User: The target is the Arabidopsis thaliana DNA repair enzyme OGG1, an N-glycosylase/DNA lyase: MKRPRPTSQPSISSTVKPPLSPPVTPILKQKLHRTGTPKWFPLKLTHTELTLPLTFPTGQTFRWKKTGAIQYSGTIGPHLVSLRQRPGDDAVSYCVHCSTSPKSAELALLDFLNAEISLAELWSDFSKKDPRFGELARHLRGARVLRQDPLECLIQFLCSSNNNIARITKMVDFVSSLGLHLGDIDGFEFHQFPSLDRLSRVSEEEFRKAGFGYRAKYITGTVNALQAKPGGGNEWLLSLRKVELQEAVAALCTLPGVGPKVAACIALFSLDQHSAIPVDTHVWQIATNYLLPDLAGAKLTPKLHGRVAEAFVSKYGEYAGWAQTLLFIAELPAQKTLLQSFSQPINKLDESAEVNETSCDTLKP

The starting nanobody is: QVQLVESGGGLVQPGGSLRLSCAASGFTFSSYEMTWVRQAPGKGPEWIATIGTAGDTMRDDSTKGRFTISRDNAKNTLYLQMTSLKPEDTALYYCAKEGYYDSSDYEPFDYRGPGTQVTVSS

Predicted complex (target, then binder):
């Protein structure tokens, strides 16, 4: 249900712009503060706790952009921020380009990064449980699981079904453009993610015309279902952080277009469900290589989805989704090439210095 | 049985044009999204464009409007009109049928064809 305008007049046959009460700053809109000259501050996360290329362009979010050789930028609620990692610096740095306040932007950033969860402690635990994990982790430090807004994560992953990263990114850019523009960095436009109400004003036909295909129906259907939730769709989504994983997945799967894999992505990346395992054909290959070798060569079936998830949780415990995320990143072409060079003689490593930029192809999540 | 067969590739000089075709059979062509993808030697697959059932399109910005996707549902054929070709457009071009969503499969395409080679050189 859309909120009526504050000063709407009765229907009038003439084209009269309804008078707003004296220029009312809508109580629902917070004042944004923009900065023209960025100031950089240290974030209390070292390179071993956060590595930007192992966190942002890896298929958990499609709203962050590489905005420099060592810089990534994105939005968190009303805040437009950049992160960078200078060679030789111990800590990751951040700056705020737009925010409701600098303090709230910093808090939102730390929350978004799951900064209270120690990656060093998780990696230590996983390595004790699986020495193969330990070998991979030595080379892929700082691969973090983000804590995204649930609505934002849900819509992004509705775009991901039967899709490639380039097309997903273009779809997510379209959805983002429906929200408030916060600024431009390195030729990219950045927007606050649109509200559920704003999304409800986009028709299925508009999404299809924008190239979403059948996903248009699932987005509009999911938006409608969320608007019908008692207490509101955002609060309903947030409430799933407080229930058991199985209940959260079941609830999410009632939404149009949300199957078990998409539900697990939303649970892992936005709902604090650290044991969620998004099972797809890539994760299936990882599972049969590492956990379920008896099933190598078998075809993934719906019944086997549960067995894969159980195998990861049995092996790695309550943060199994973080372990699975590293194993998934290790199979991406850029990281796979790098890891193969460590299993070969040193003289074959002289080409690995260029992997960051020239070996990154269009990748699928 | 679903089949996709690409044609129309070949050797062309920079600045030239080609029209690729993809003949589809074994499914109701008009009911599915259709996609063009290319893969250059030593690179991963690169999405070019998708056309929906109503003729709506989305395309990657990397070709800067030089490539136009279209379909003829009466002939079960997908097209890619390429103009102002550059050496960096050299790749294997293939078409793909988008999957039906009620599958929660990770793979973005049910089927792809074997592709047609496009080589742009002087």
């Amino acid at each position: 249900m859309k909120r009526p305008r504050p000063t709407s007049q009765p229907s009038i046959s003439s084209t009269v712009k309804p008078p707003l009460s004296p220029p009312v700053t809508p109580i629902l809109k917070q004042k944004l503060h923009r900065t023209g000259t960025p100031k950089w501050f240290p974030l209390k996360l070292t390179h071993t706790e956060l590595t930007l290329p192992l966190t942002f362009p890896t298929g958990q979010t499609f709203r962050w952009k590489k905005t420099g050789a060592i810089q990534y930028s994105g939005t968190i609620g009303p805040h437009l921020v950049s992160l960078r990692q200078r060679p030789g610096d111990d800590a990751v740095s951040y700056c705020v380009h737009c925010s409701t306040s600098p303090k709230s932007a910093e808090l939102a950033l730390l929350d978004f990064l799951n900064a209270e969860i120690s990656l060093a402690e998780l990696w230590s635990d996983f390595s004790k449980k699986d020495p193969r994990f330990g070998e991979l982790a030595r080379h892929l430090r700082g691969a973090r699981v983000l804590r995204q807004d649930p609505l934002e994560c849900l819509i992004q992953f509705l775009c991901s079904s039967n899709n490639n990263i380039a097309r997903i990114t273009k779809m997510v850019d379209f959805v983002s453009s429906l929200g408030l523009h916060l600024g431009d960095i390195d030729g990219f436009e950045f927007h606050q993610f649109p509200s559920l109400d704003r999304l409800s004003r986009v028709s299925e036909e508009e999404f299809r015309k924008a190239g979403f295909g059948y996903r248009a129906k699932y987005i509009t259907g999911t938006v409608n279902a969320l608007q019908a939730k008692p207490g509101g769709g955002n609060e309903w989504l947030l409430s799933l952080r407080k229930v058991e994983l199985q209940e959260a997945v079941a609830a999410l799967c009632t939404l149009p277009g949300v199957g078990p894999k998409v539900a697990a992505c939303i649970a892992l990346f936005s709902l604090d469900q650290h044991s969620a395992i998004p099972v797809d054909t890539h994760v299936w290959q990882i599972a049969t290589n590492y956990l379920l070798p008896d099933l190598a060569g078998a075809k993934l079936t719906p019944k086997l989805h549960g067995r894969v998830a159980e195998a990861f949780v049995s092996k790695y415990g309550e943060y199994a989704g973080w372990a699975q995320t590293l194993l998934f990143i290790a199979e991406l072409p850029a990281q796979k090439t790098l890891l193969q060079s460590f299993s070969q003689p040193i003289n074959k490593l002289d080409e690995s210095a260029e992997v960051n930029e020239t070996s990154c192809d269009t990748l699928k999540p | 049985q679903v089949q996709l067969v690409e044609s129309g590739g070949g050797l062309v000089q920079p600045g030239g044009s080609l029209r690729l075709s993809c003949a589809a059979s074994g499914f109701t062509f008009s009911s599915y999204e259709m996609t063009w993808v290319r893969q250059a030697p030593g690179k991963g697959p690169e999405w070019i464009a998708t056309i929906g059932t109503a003729g709506d399109t989305m395309r990657d910005d990397s070709t800067k409007g030089r490539f136009t996707i279209s379909r003829d549902n009466a002939k079960n054929t997908l097209y890619l009109q390429m103009t102002s070709l550059k050496p960096e457009d050299t790749a294997l071009y293939y078409c793909a049928k988008e999957g039906y969503y009620d599958s929660s499969d990770y793979e973005p395409f049910d089927y792809r064809g074997p592709g047609t080679q496009v080589t742009v050189s002087s």

Where does it sit on the target?

Model: With each chain numbered sequentially, it covers a positively charged patch and the neighboring loops. Binder E33 in CDR1 and E98 in CDR3 form salt bridges with target R167 and R215, while framework D61 pairs with target K170. Framework W47 lies against target N164, A166, R167 and K170, and M58 in CDR2 against K170, M171 and G211. CDR3 also reaches target N162, Y214 and D280. All structures and binding effects here are computed, with no experimental test.

User: What happens with E33D and D105E in the binder?

Model: This mutant is predicted to bind worse, so the starting design remains the baseline. E33 bridges to both target arginines, while D105 in CDR3 only grazes target N162 and T281. The mutant cannot be placed reliably, leaving its contacts unknown. A shorter aspartate may reach the arginines less well, but either change could contribute.

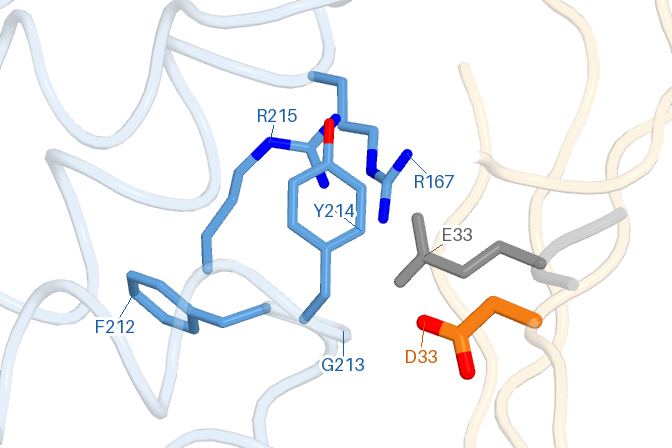
E33D near target R167, G213 and R215, with the old side chain gray, the new one orange and target residues blue. In every panel, a dashed line is a polar contact in that particular model; the description keeps to bonds found in a majority of the models.

User: And E33D paired with G99S?

Model: It ranks about level with the baseline, which stays. The pose shifts, and D33 trades both salt bridges for a hydrogen bond to the backbone of target G213. S99 in CDR3 hydrogen bonds to target N162, which glycine hardly contacts, and the framework picks up contacts with the target's C-terminal tail. These gains may offset the lost bridges.

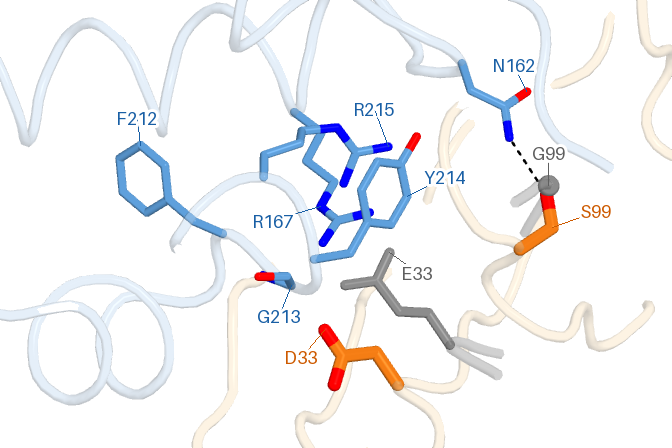
E33D and G99S with target N162, R167, G213 and R215.

User: What about Y101S and Y106W in CDR3?

Model: The pair scores slightly above the baseline and replaces it. Y101 rests against target S161, Y214 and Y218, whereas serine keeps only Y214. In a shifted pose, W106 extends the tyrosine's contact with target D280 to K261 and H305. The larger ring may compensate for the smaller residue at 101, though their effects are not separated.

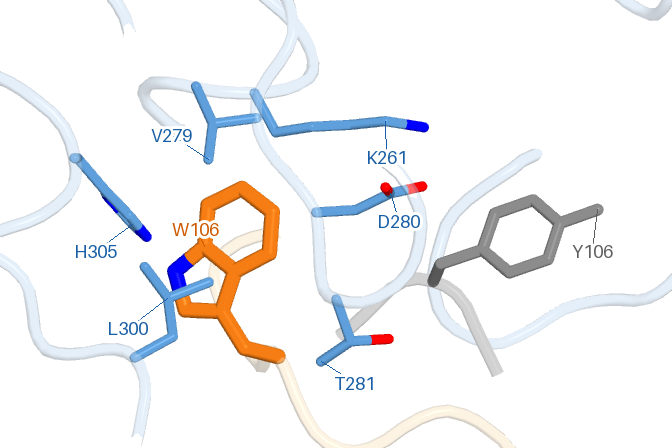
Y106W near target K261, D280 and H305, with the old binder overlaid on the new pose.

User: Suppose W106Y restores that tyrosine, alongside F109W?

Model: This is expected to enhance affinity, and it becomes the baseline. Position 106 gives up target K261, D280 and H305 and just brushes N162. However, W109 settles against target N164, where phenylalanine only skims N162, and the pose moves so that binder E107 hydrogen bonds to target T281. The benefit may come from this rearrangement of CDR3 as a whole.

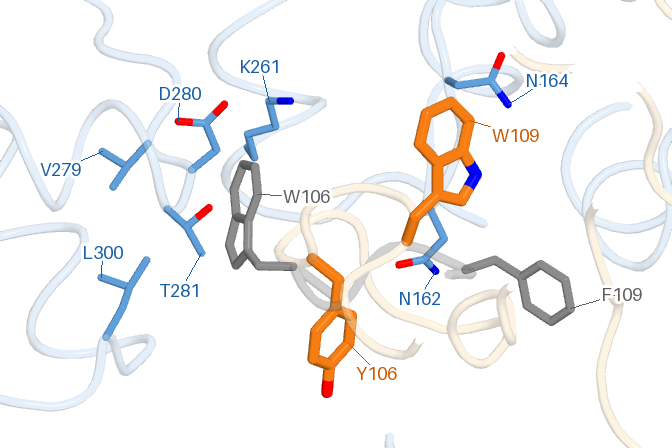
W106Y and F109W with target N162, N164, K261 and D280.

User: How does M58D fare?

Model: It is predicted to bind far worse and is dropped. Methionine lies against target K170, M171 and G211, while the aspartate mutant has no dependable pose. Despite the nearby positive charge, this spot probably needs a flexible, nonpolar side chain. A short carboxylate covers less surface and is costly to bury.

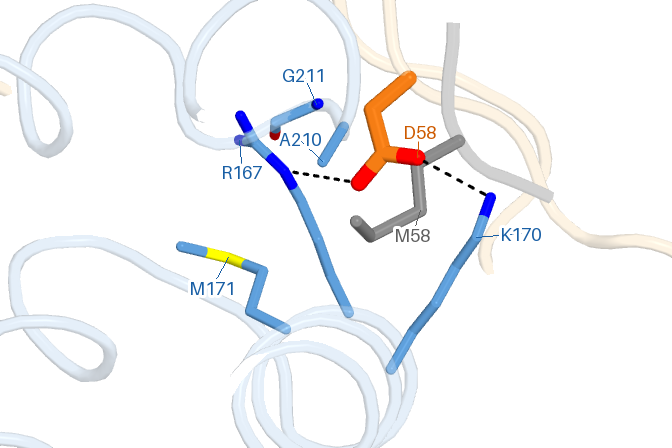
M58D beside target R167, K170, M171 and G211.

User: What do E98Q and Y100Q do?

Model: Together they rank higher and are carried forward. In the current baseline, E98 no longer has its original salt bridges and only grazes target N162. Q98 hydrogen bonds to that residue's backbone, while position 100 loses its own backbone bond to N162. The pose shifts, and the contacts of binder E107 and W109 disappear. A neutral amide may suit this polar loop, but the contacts alone do not explain the gain.

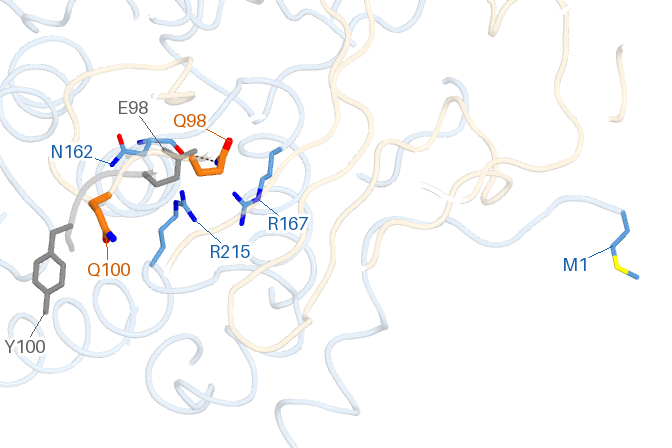
E98Q and Y100Q with target N162, R167 and R215.

User: What about M58Y with R59Q?

Model: The mutant scores far below the baseline, and neither change is kept. M58 fits against target R167, K170, M171 and G211, and the backbone of R59 bonds to K170. No trustworthy pose emerges afterward. A rigid ring may not fit where methionine does, although R59Q could share the blame.

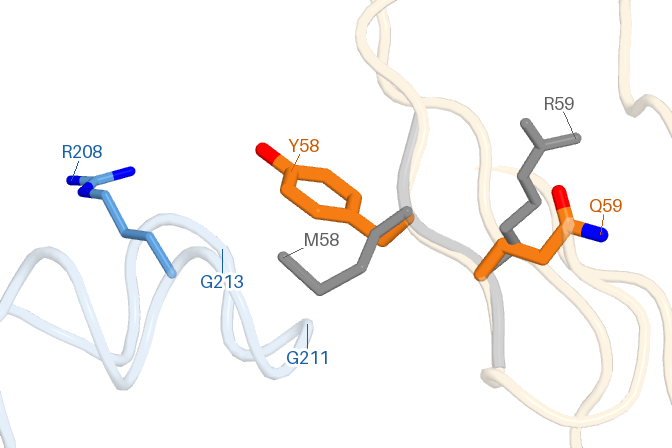
M58Y and R59Q with target R208, G211 and G213, the old binder overlaid on the new pose.

User: And S103F, S104D and W109F together?

Model: Predicted affinity is about the same, so the baseline holds. As the pose shifts, F103 meets target P302, where serine has only glancing contacts with N162 and G259. Positions 104 and 109 start without steady partners; D104 now brushes target N162, and F109 lies against N163, N164 and the C-terminal tail. Why the added contacts bring no benefit is unclear.

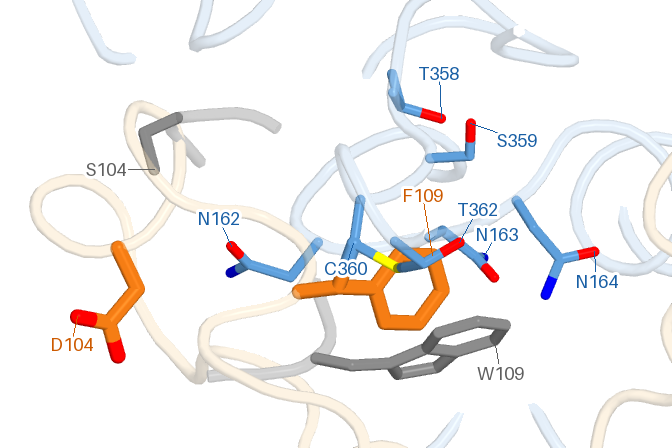
W109F and S104D with target N162, N163, N164 and C360.

User: What does S103F do alone?

Model: It is expected to enhance affinity and joins the baseline. The ring nestles against target D280, L300, T301, P302 and H305, plausibly burying surface that serine cannot cover. The pose adjusts, adding hydrogen bonds from binder D56, S101 and S104 to target G213, N162 and K261, respectively. This gain belongs to one change, which suggests that S104D, W109F or both cancel it in the triple mutant.

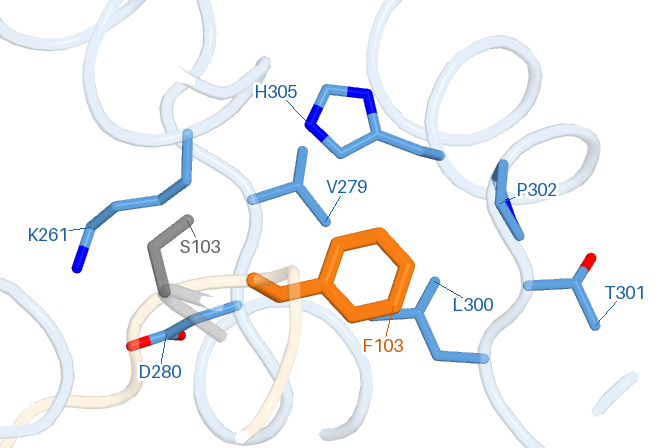
S103F among target D280, L300, T301, P302 and H305.

User: How about R59Y?

Model: It ranks about the same and is not adopted. Both arginine and tyrosine barely reach target K170, so this side chain probably matters little. Elsewhere, framework contacts with the target's tail appear, while binder M58 loses target R167 and binder D105 loses a hydrogen bond to T281.

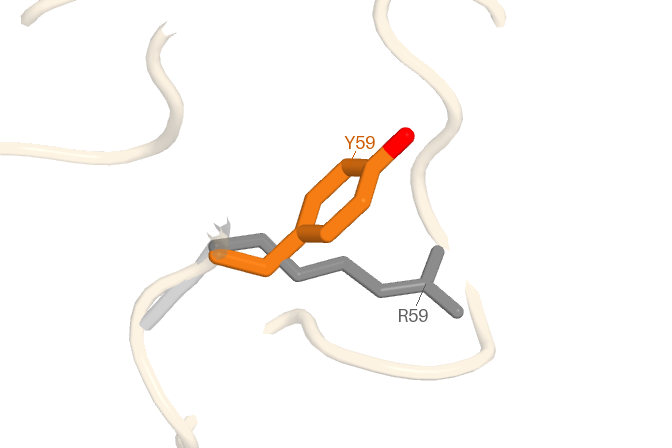
R59Y, with no target residue close enough to be drawn.

User: And R59Y combined with K64E and Y111V?

Model: Expected affinity is essentially unchanged, as is the baseline. The backbone of Y59 bonds to target K170, and framework E64 forms a salt bridge with that lysine, where K64 has no stable partner. Position 111 stays out of steady contact, and M58 again loses target R167. The new bridge may add little because water competes for both charges.

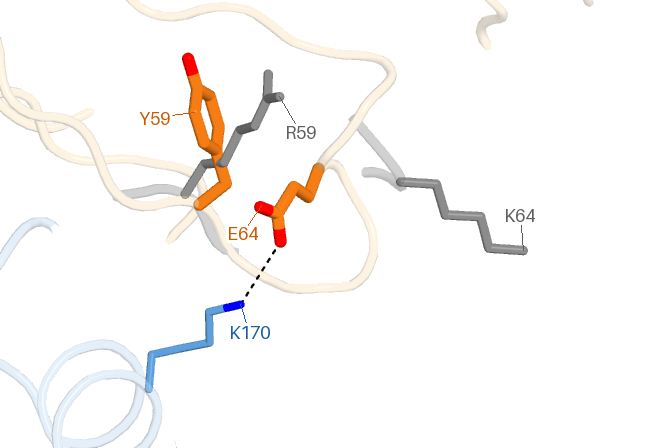
R59Y and K64E with target K170.

User: What comes of G52S and Y106F?

Model: They score level with the baseline and are left out. S52 in CDR2 just reaches target G213, where glycine has no steady contact. Y106 now lies against target F328 and L332; phenylalanine contacts I165 and F328, and its backbone bond moves from target H282 to D280. Binder D56 swaps its bond to target G213 for a salt bridge with K209. These look like roughly even trades.

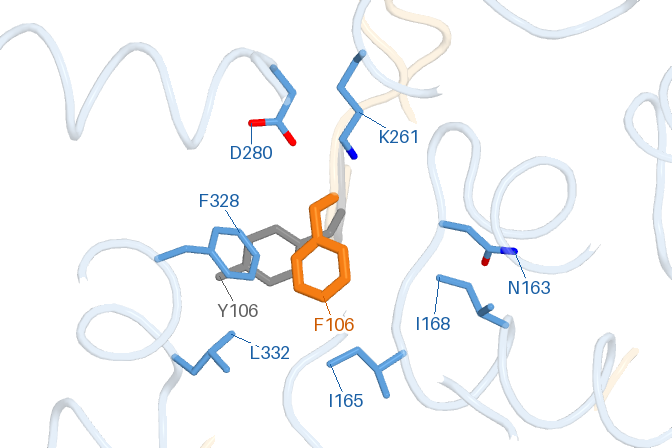
Y106F near target I165, D280, F328 and L332.

User: And Y106F by itself?

Model: It is predicted to bind about equally well, so tyrosine stays. Phenylalanine keeps target F328 and the backbone bond to H282, exchanges L332 for F62 and I168, and adds a backbone bond to D280. Either ring seems to suit this hydrophobic patch, with little net contribution from the hydroxyl.

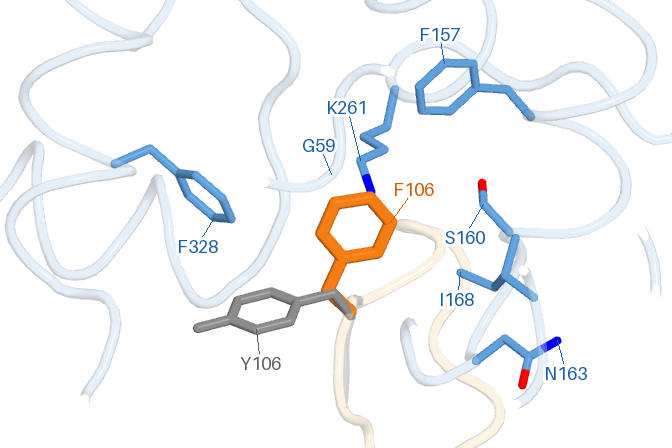
Y106F near target G59, F157, I168 and F328.

User: What about G99T with D105S?

Model: This mutant ranks higher and becomes the baseline. T99 turns glycine's faint contact with target N162 into a hydrogen bond. D105 bonds to target N162, N163 and T281 but sits close to the like-charged D280, whereas serine only lightly touches that area. The backbone of binder R59 also regains its bond to target K170. Relief of repulsion and the new bonds may outweigh those lost, though neither change is tested alone.

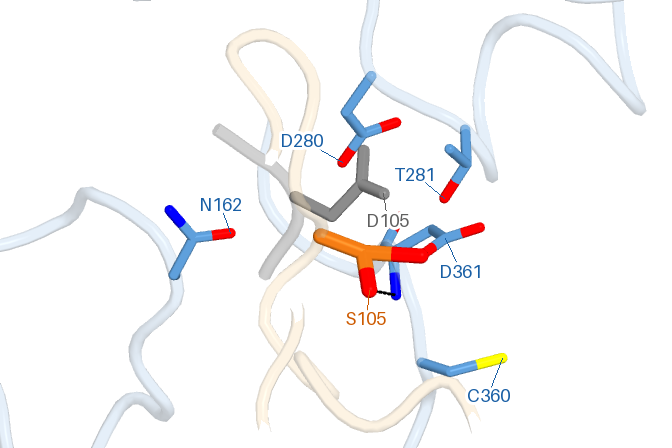
D105S beside target N162, D280 and T281.

User: And M58Y with S105H?

Model: They are expected to reduce affinity sharply, and the baseline stands. Beforehand, M58 contacts target R167, K170, M171 and G211, and S105 skims N163, D280 and T281. The mutant's placement is too uncertain to read. Histidine may contribute, but the other results at position 58 point toward the loss of methionine.

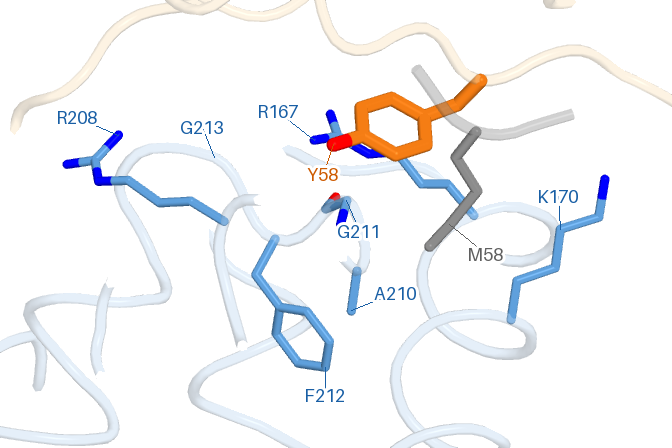
M58Y with target R167, K170, G211 and F212.

User: Which design is best overall?

Model: The one carrying E98Q, G99T, Y100Q, Y101S, S103F, D105S and F109W, all in CDR3. It is predicted to bind far better than the start, with a confidently modeled interface. Its sequence is: QVQLVESGGGLVQPGGSLRLSCAASGFTFSSYEMTWVRQAPGKGPEWIATIGTAGDTMRDDSTKGRFTISRDNAKNTLYLQMTSLKPEDTALYYCAKQTQSDFSSYEPWDYRGPGTQVTVSS

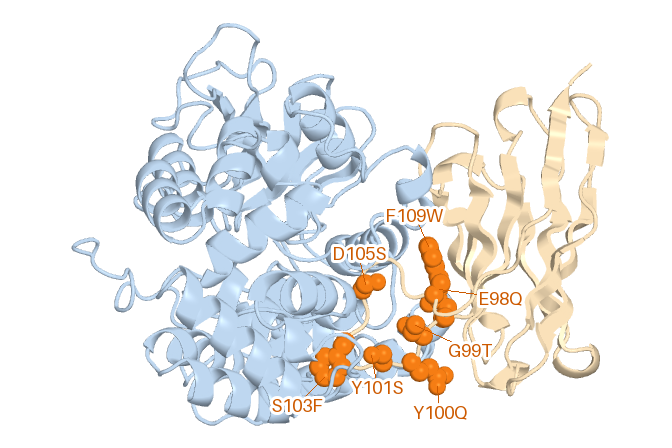
The final complex, with the target pale blue, the binder pale orange and side chains that differ from the start as orange spheres.

User: What does this target want from a binder?

Model: On the basic patch, the predictions favor acids at binder 33 and 61, with E33 pairing with target R167 and R215, and D61 with K170. Beside them, W47 and M58 supply nonpolar packing. W47 and D61 are never varied, so their case rests on contacts alone.

In CDR3, the predictions favor neutral polar residues around target N162, where Q98, T99, S101 and S104 make hydrogen bonds through side chain or backbone. They also favor two aromatic anchors: F103 against target P260, L300, T301, P302 and H305, and tyrosine or phenylalanine at 106 against F62, I168 and F328. Binder P108 and W109 cover target N164.

The main thing to avoid is replacing M58, since every mutant with aspartate or tyrosine there ranks far lower. More tentatively, the predictions argue against shortening E33 or keeping an acid at 105 near target D280. Mutants that add contacts with the target's tail, or another salt bridge to K170, show no predicted advantage.